Replacements in a minibinder against a bacterial MerR family regulator

The starting design is a 64-residue minibinder with three helices, and it has no reliably modelled position on its target, a bacterial transcriptional regulator of the MerR family. Every structure and binding effect described here is computed, not measured.

Target: MTRELTIQQVAEATGLSVHALRYYEKVGLLAPIQRAANGHRRYSVEDVAWLEFLVRLRTTGMSIQQVLAFANLVRENPHDVRERRLLLEAHRDKVKQNLEELAHHLQVIELKIEHYQELEAKGESDRNCIFWNDYLKQALESEA

Starting design: SDELADIIEEIAYDLFEALMKNGLFDEADELFDAFNEADFDDDEDIDELIELMERLMEILEERQ

Predicted structure:
């Protein structure tokens, strides 16, 4: 049983508008979509999976130039996956770097939360708390 | 309307190609996302998209 989807069904499945789907095709992110006898576009389940993957690449920060390059490699070189892999590996490394930076920022936020929890437990404000005094002590000791 | 959306889509495609051809990749990214995020039933989104497209066309003209 061959499953064919309308453009409306693909829009619902991917979260893309009908106009965005047509734009994806026009800019070359999809191979030209086949049409049914009534002239309507026929999408496959594979087309949906492909679109969802491209959206993930964009959401994780891959530039449109790189996404187009990836799509062209798949279309023009269906049996050679080396360049596709290298392109995705470079993107993975950027995503990993961004995750590490975000994790560092989260650690700072966690320390601040712990500080405020200590102030609440002691009924103190930030200006008069022991943590602020300890910070100044550490700074003065480092200069000595 | 669908007719306005079709016209905007055609212009956006031509603009995207021109931006890419001229090495304006950040601008092409901006256009791609703005077009895909716009709600074509929302007049404010359409107005914002058109304003963006006009600004990007000016950037292309300045390169010439």
């Amino acid at each position: 049983m061959t499953r064919e989807l309308t453009i409306q069904q693909v829009a619902e499945a991917t979260g893309l508008s009908v106009h965005a789907l047509r734009y994806y095709e026009k800019v070359g992110l999809l191979a030209p979509i086949q049409r049914a006898a009534n002239g309507h576009r026929r999408y496959s389940v594979e087309d949906v999976a492909w679109l969802e993957f491209l959206v993930r690449l964009r959401t994780t920060g891959m530039s449109i130039q790189q996404v187009l390059a990836f799509a062209n490699l798949v279309r023009e070189n269906p049996h050679d996956v080396r360049e596709r892999r290298l392109l995705l590996e470079a993107h993975r490394d950027k995503v990993k770097q961004n995750l590490e930076e975000l994790a560092h920022h989260l650690q700072v936020i966690e320390l601040k939360i712990e500080h405020y929890q200590e102030l609440e437990a002691k009924g103190e404000s930030d200006r008069n708390c022991i943590f602020w005094n300890d910070y100044l002590k550490q700074a003065l000791e480092s200069e000595a | 309307s669908d007719e306005l959306a079709d016209i905007i889509e055609e212009i956006a495609y031509d603009l995207f190609e021109a931006l890419m051809k001229n090495g304006l990749f950040d601008e092409a990214d901006e256009l791609f996302d703005a077009f895909n995020e716009a709600d074509f039933d929302d007049d404010e989104d359409i107005d914002e998209l058109i304003e963006l497209m006009e600004r990007l066309m000016e950037i292309l003209e300045e390169r010439q």

All replacements are in the binder, and the starting design serves as the first running best.

1. Q: D29 and L31, in helix 2, have no dependable contacts. With D29V/L31F, is predicted binding tightened or loosened? A: Loosened, by the look of it. The mutant also lacks a reliable pose, so contacts cannot explain the loss.

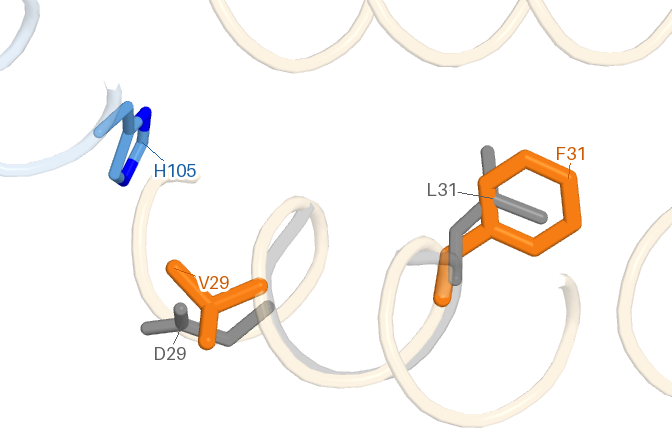
D29V/L31F near target H105, with the old binder laid onto the new pose; in close-ups, old side chains are gray, new ones orange and target residues blue. The close-ups each come from a single predicted structure, whose polar contacts are dashed; the description keeps to bonds found in a majority of the models.

2. Q: E10, in helix 1, likewise has no established partner. Is the E10Q/D29V mutant predicted to bind more tightly than the running best? A: No; modelled binding is weaker, and the pose remains uncertain. Both mutants so far share D29V, but neither tests it alone.

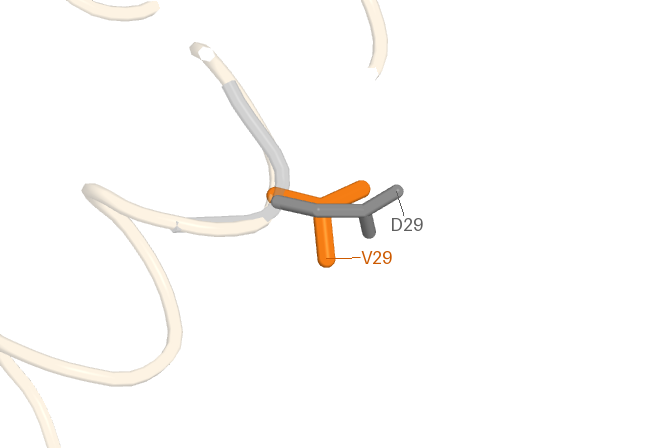
D29V, with the old binder laid onto the new pose and no target residue close enough to draw.

3. Q: F35 and N36 are neighbours in helix 2, with no settled contacts. Would F35Y/N36T change how strongly the binder is predicted to bind? A: Yes, it is expected to bind far more strongly, and now takes a definite pose. Y35 rests against target H19 and Y23, and T36 against target A20 and Y24. An aromatic ring beside a compact side chain plausibly suits this ring-rich helix, though the credit belongs to the pair. This mutant becomes the running best.

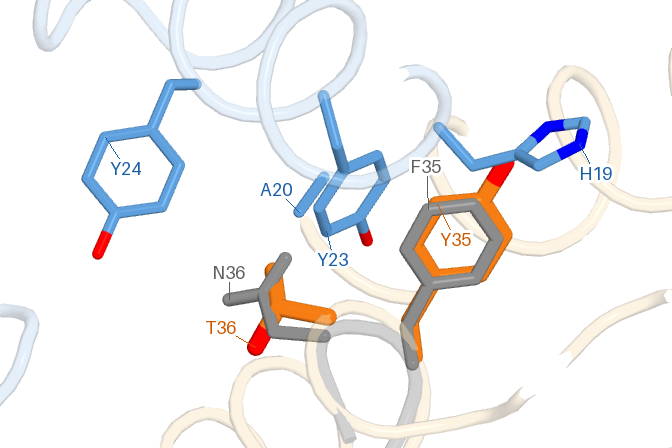
F35Y/N36T with target H19, A20, Y23 and Y24.

4. Q: In helix 2, F25 lies against target Q65, and T36 against target A20 and Y24. Assume F25A/T36V were introduced. Is binding predicted to drop? A: No, it is predicted to stay about level, and the running best stands. A25 and V36 keep the same partners. Valine resembles threonine in shape, suggesting that fit matters more at 36 than a hydroxyl.

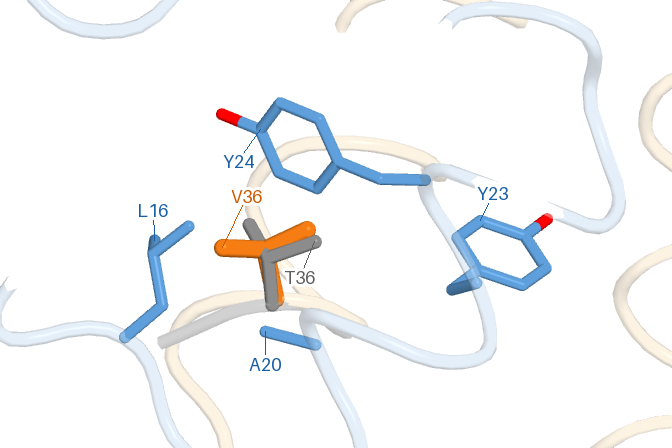
T36V with target L16, A20, Y23 and Y24.

5. Q: E9, in helix 1, forms a salt bridge with target K26, while F32, in helix 2, nestles among target Y23, Y24, L29, R58 and I64. With E9R/F32A, is predicted binding tightened or loosened? A: Greatly loosened, and the binder no longer docks reliably. Arginine would bring positive charge toward a lysine, and alanine would leave a largely hydrophobic pocket unfilled. Either or both could be responsible.

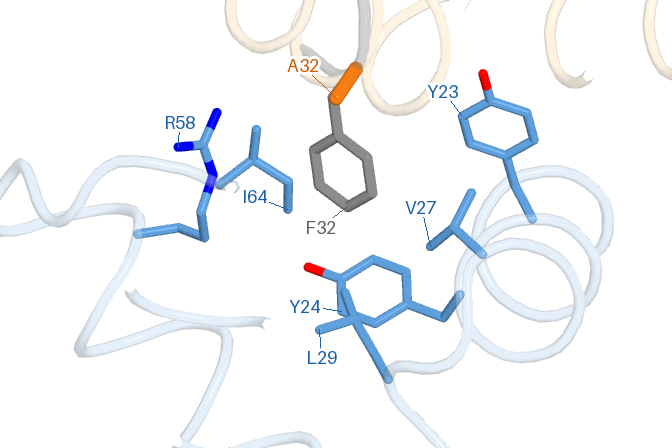
F32A, with the mutant laid onto the earlier pose, beside target Y23, Y24, V27, L29, R58 and I64.

6. Q: In helix 1, E9 pairs with target K26, and F16 covers target V27, I64 and L68. Is the E9G/F16R mutant predicted to bind more tightly than the running best? A: No; computed binding is weaker. G9 only grazes target Y23, and R16 just brushes target Y23, V27, I64 and L68. Binder A5, Y35 and A38 gain contacts with target H19, but these apparently cannot offset a lost salt bridge and a charge on a nonpolar patch.

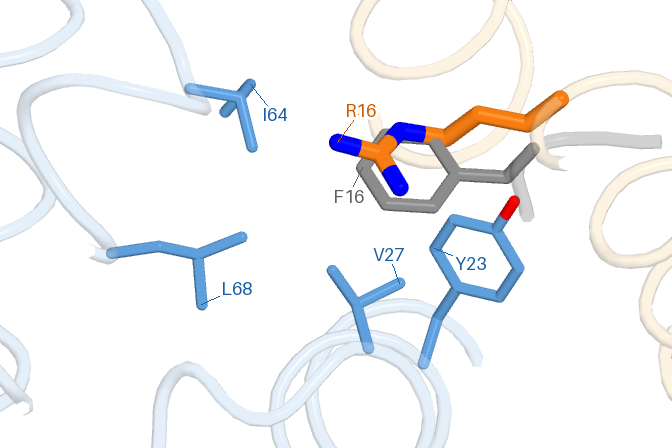
F16R with target Y23, V27, I64 and L68.

7. Q: A12, in helix 1, sits against target Y23 and hydrogen-bonds to it through the backbone; F25 touches target Q65. Would A12V/F25M alter predicted binding? A: Yes, it is expected to be much weaker. V12 and M25 keep their neighbours, but the hydrogen bond disappears, as do binder E9's salt bridge to target K26 and binder T36's contact with target Y24. New contacts form elsewhere with target H19 and Y23. Valine's extra bulk may shift the binder, though this mutant does not isolate it.

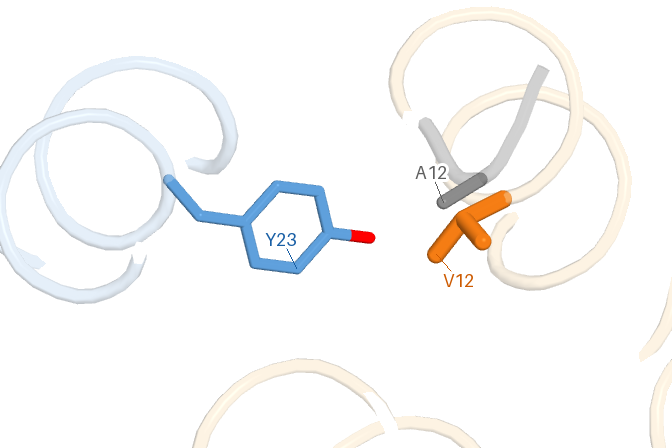
A12V with target Y23.

8. Q: F25 has target Q65 as its sole partner. Assume F25N were introduced. Is binding predicted to drop? A: No, it is predicted to stay roughly level, so the running best is unchanged. N25 keeps the contact and adds a hydrogen bond to that glutamine. The bond may simply make up for the lost ring.

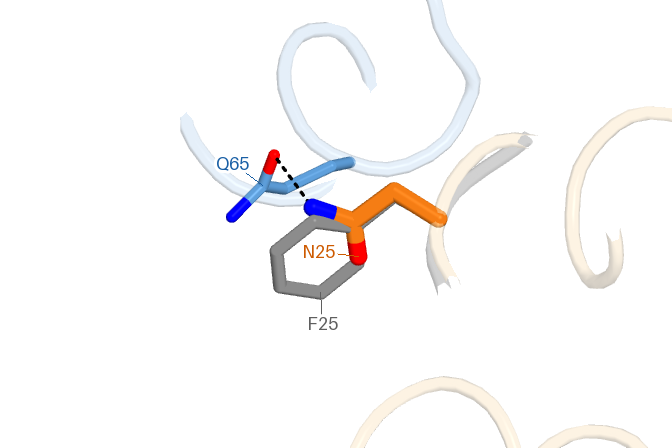
F25N with target Q65.

9. Q: F16 spans target V27, I64 and L68. With F16H, is predicted binding tightened or loosened? A: Loosened, it appears. H16 retains only target V27, and binder E10 loses a salt bridge to target K26. A smaller, more polar ring probably covers this greasy patch poorly, which would also fit the earlier result with arginine.

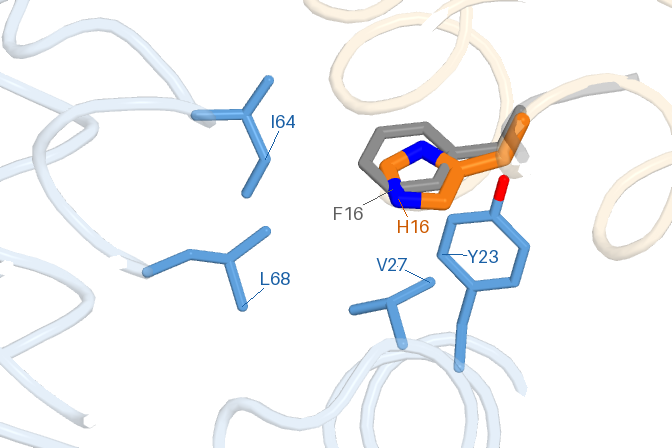
F16H with target Y23, V27, I64 and L68.

10. Q: Y13, in helix 1, leans on target K26 and V27, and F25 on target Q65. Is the Y13D/F25L mutant predicted to bind more tightly than the running best? A: No; modelled binding is far weaker. L25 still meets target Q65, but D13 reaches only target K26. Binder A12 loses its hold on target Y23 and binder E10 its salt bridge, although Y35 gains a backbone hydrogen bond to target H19. Since position 25 tolerates alanine and asparagine, losing the tyrosine is the likelier cause.

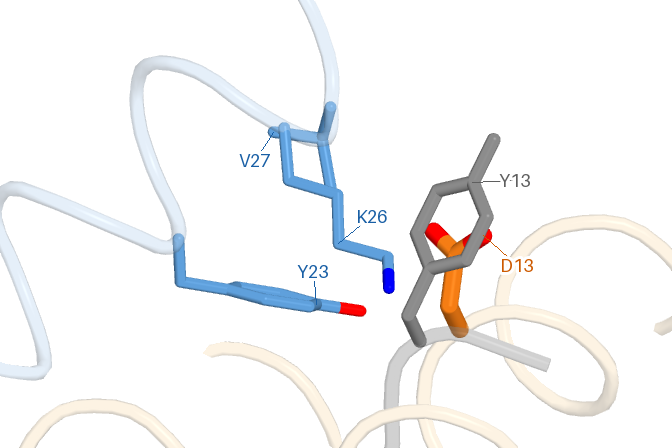
Y13D with target Y23, K26 and V27.

11. Q: F25 touches target Q65. D29 forms a salt bridge with target R58, lies against target S63 and I64, and hydrogen-bonds to the latter's backbone. Would F25N/D29N change predicted binding? A: No, hardly at all, and the running best stays. N29 trades the salt bridge for hydrogen bonds to target R58 and Q65 and keeps the other contacts. N25 also bonds to target Q65, while binder Y35 slips off target H19. Hydrogen bonding seems able to stand in for charge at 29.

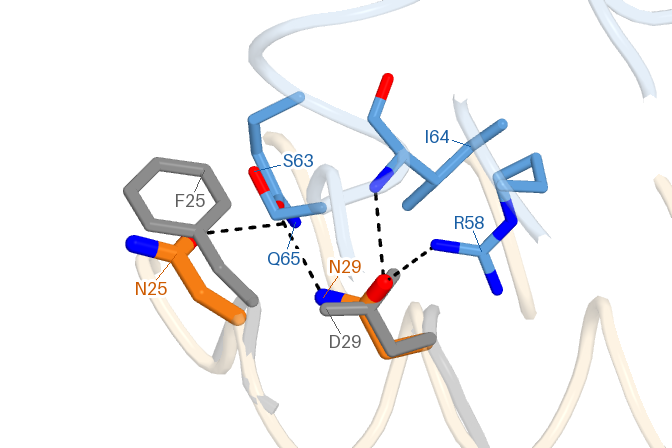
F25N/D29N with target R58, S63, I64 and Q65.

12. Q: M57, in helix 3, makes no lasting contact with the target. Assume M57Q were introduced. Is binding predicted to drop? A: No, it is predicted to rise, making this the running best. Q57 has no regular target partner either, so contacts do not explain the gain.

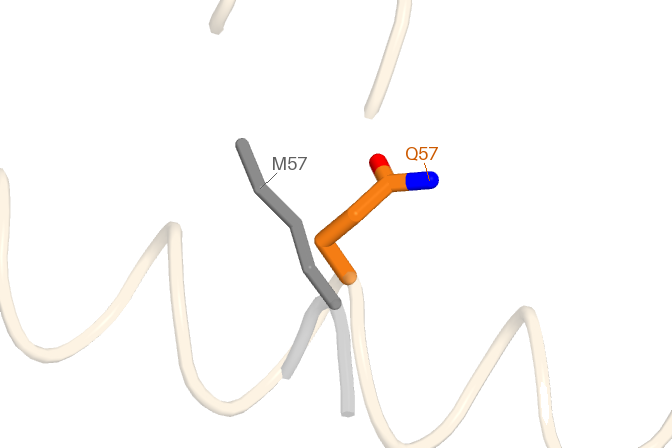
M57Q, with no target residue close enough to draw.

13. Q: D2, at the start of helix 1, has no consistent target partner. With D2E, is predicted binding tightened or loosened? A: Seemingly neither, and the replacement is not kept. E2 preserves the charge and also stays off the interface, so there is probably little to change.

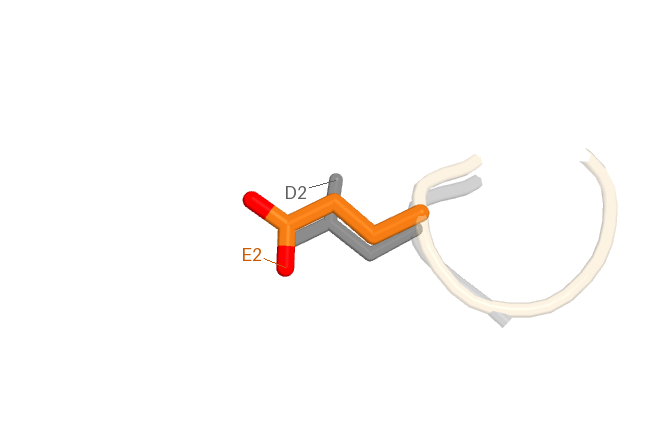
D2E, with no target residue near enough to show.

14. Q: E17, in helix 1, has no steady partner, while F40, in the loop after helix 2, rests on target H19. Is the E17V/F40W mutant predicted to bind more tightly than the running best? A: Yes, modelled binding is tighter, and both replacements are carried forward. V17 makes no regular contact, and W40 stays on target H19. The broader ring may cover the histidine better, but an indirect contribution from V17 cannot be excluded.

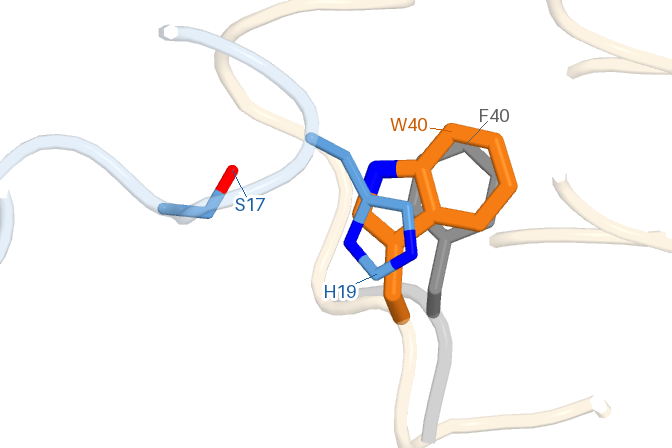
F40W with target S17 and H19.

15. Q: F25 meets target Q65, and L60, in helix 3, has no lasting target contact. Would F25N/L60I make a difference to predicted binding? A: No, essentially none, and neither is adopted. N25 again hydrogen-bonds to target Q65, I60 stays off the interface, and binder E9 gains a salt bridge to target R22. Extra polar contacts need not improve the prediction.

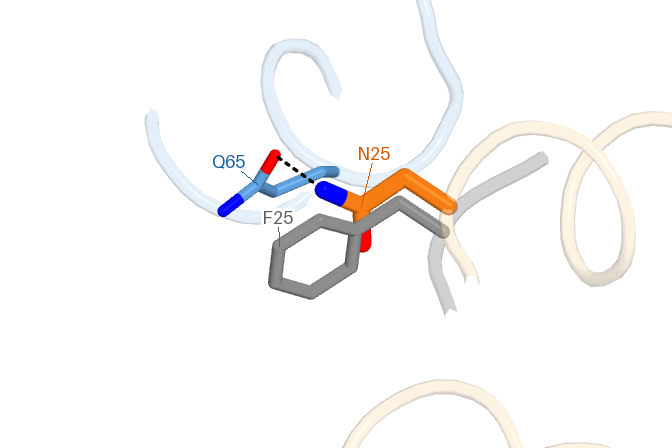
F25N with target Q65.

16. Q: Y35 lies against target H19 and Y23, and W40 against target H19. Assume Y35F/W40F were introduced. Is binding predicted to drop? A: Yes, it is predicted to drop. Both phenylalanines keep those partners, and binder E9 and T36 even add contacts with target R22 and Y23, respectively, so the contacts do not explain the loss. The hydroxyl at 35, the larger ring at 40, or both may matter.

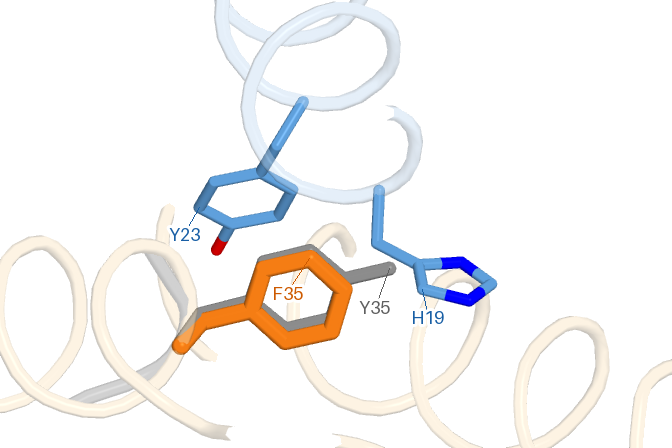
Y35F with target H19 and Y23.

17. Q: In helix 1, A5 grazes target H19 and M20 presses on target Q65. With A5L/M20L, is predicted binding tightened or loosened? A: Loosened, by the look of it. L5 settles onto target H19, but L20 only skims target Q65 and L68. Binder E9 switches its salt bridge from target K26 to R22, and binder D29 no longer lies against target I64. Added bulk at one end of the helix and shorter reach at the other may tilt the binder.

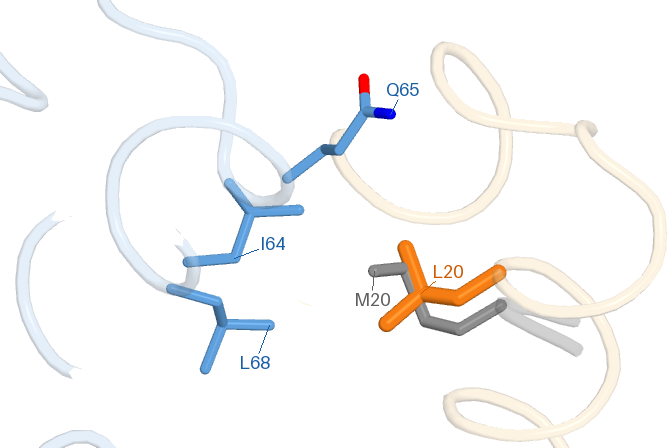
M20L with target I64, Q65 and L68.

The best design overall is mutant 14, which carries E17V/F35Y/N36T/F40W/M57Q. It has a confidently modelled interface and is predicted to bind far better than the start.

Final design: SDELADIIEEIAYDLFVALMKNGLFDEADELFDAYTEADWDDDEDIDELIELMERLQEILEERQ

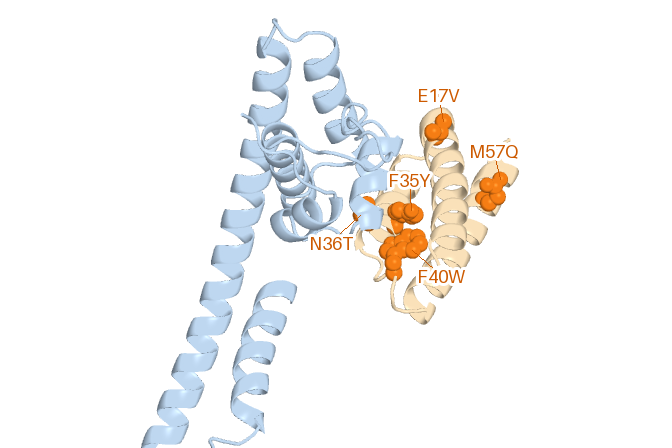
The whole final complex, with the target pale blue, the binder pale orange and side chains that differ from the start as orange spheres.

The predictions favor a nonpolar centre built from binder helices 1 and 2: F32 among target Y23, Y24, L29 and I64, F16 over target V27, I64 and L68, and Y13 on target K26 and V27. Beside these, they favor a small A12 against target Y23, the Y35 and W40 rings at target H19, a compact threonine or valine at 36, and M20 reaching target Q65. Around the edge, binder D6, E9, D29 and D33 pair with target R22, K26 and R58, although 29 also accepts asparagine. Position 25 is permissive, and Q57 is favored for reasons the contacts do not reveal.

The clearest thing to avoid is a polar side chain at 16. Mutants with paired replacements also argue against shrinking F32 or Y13, enlarging A12, removing the acid at 9, returning 35 and 40 to phenylalanine, or placing leucine at both 5 and 20.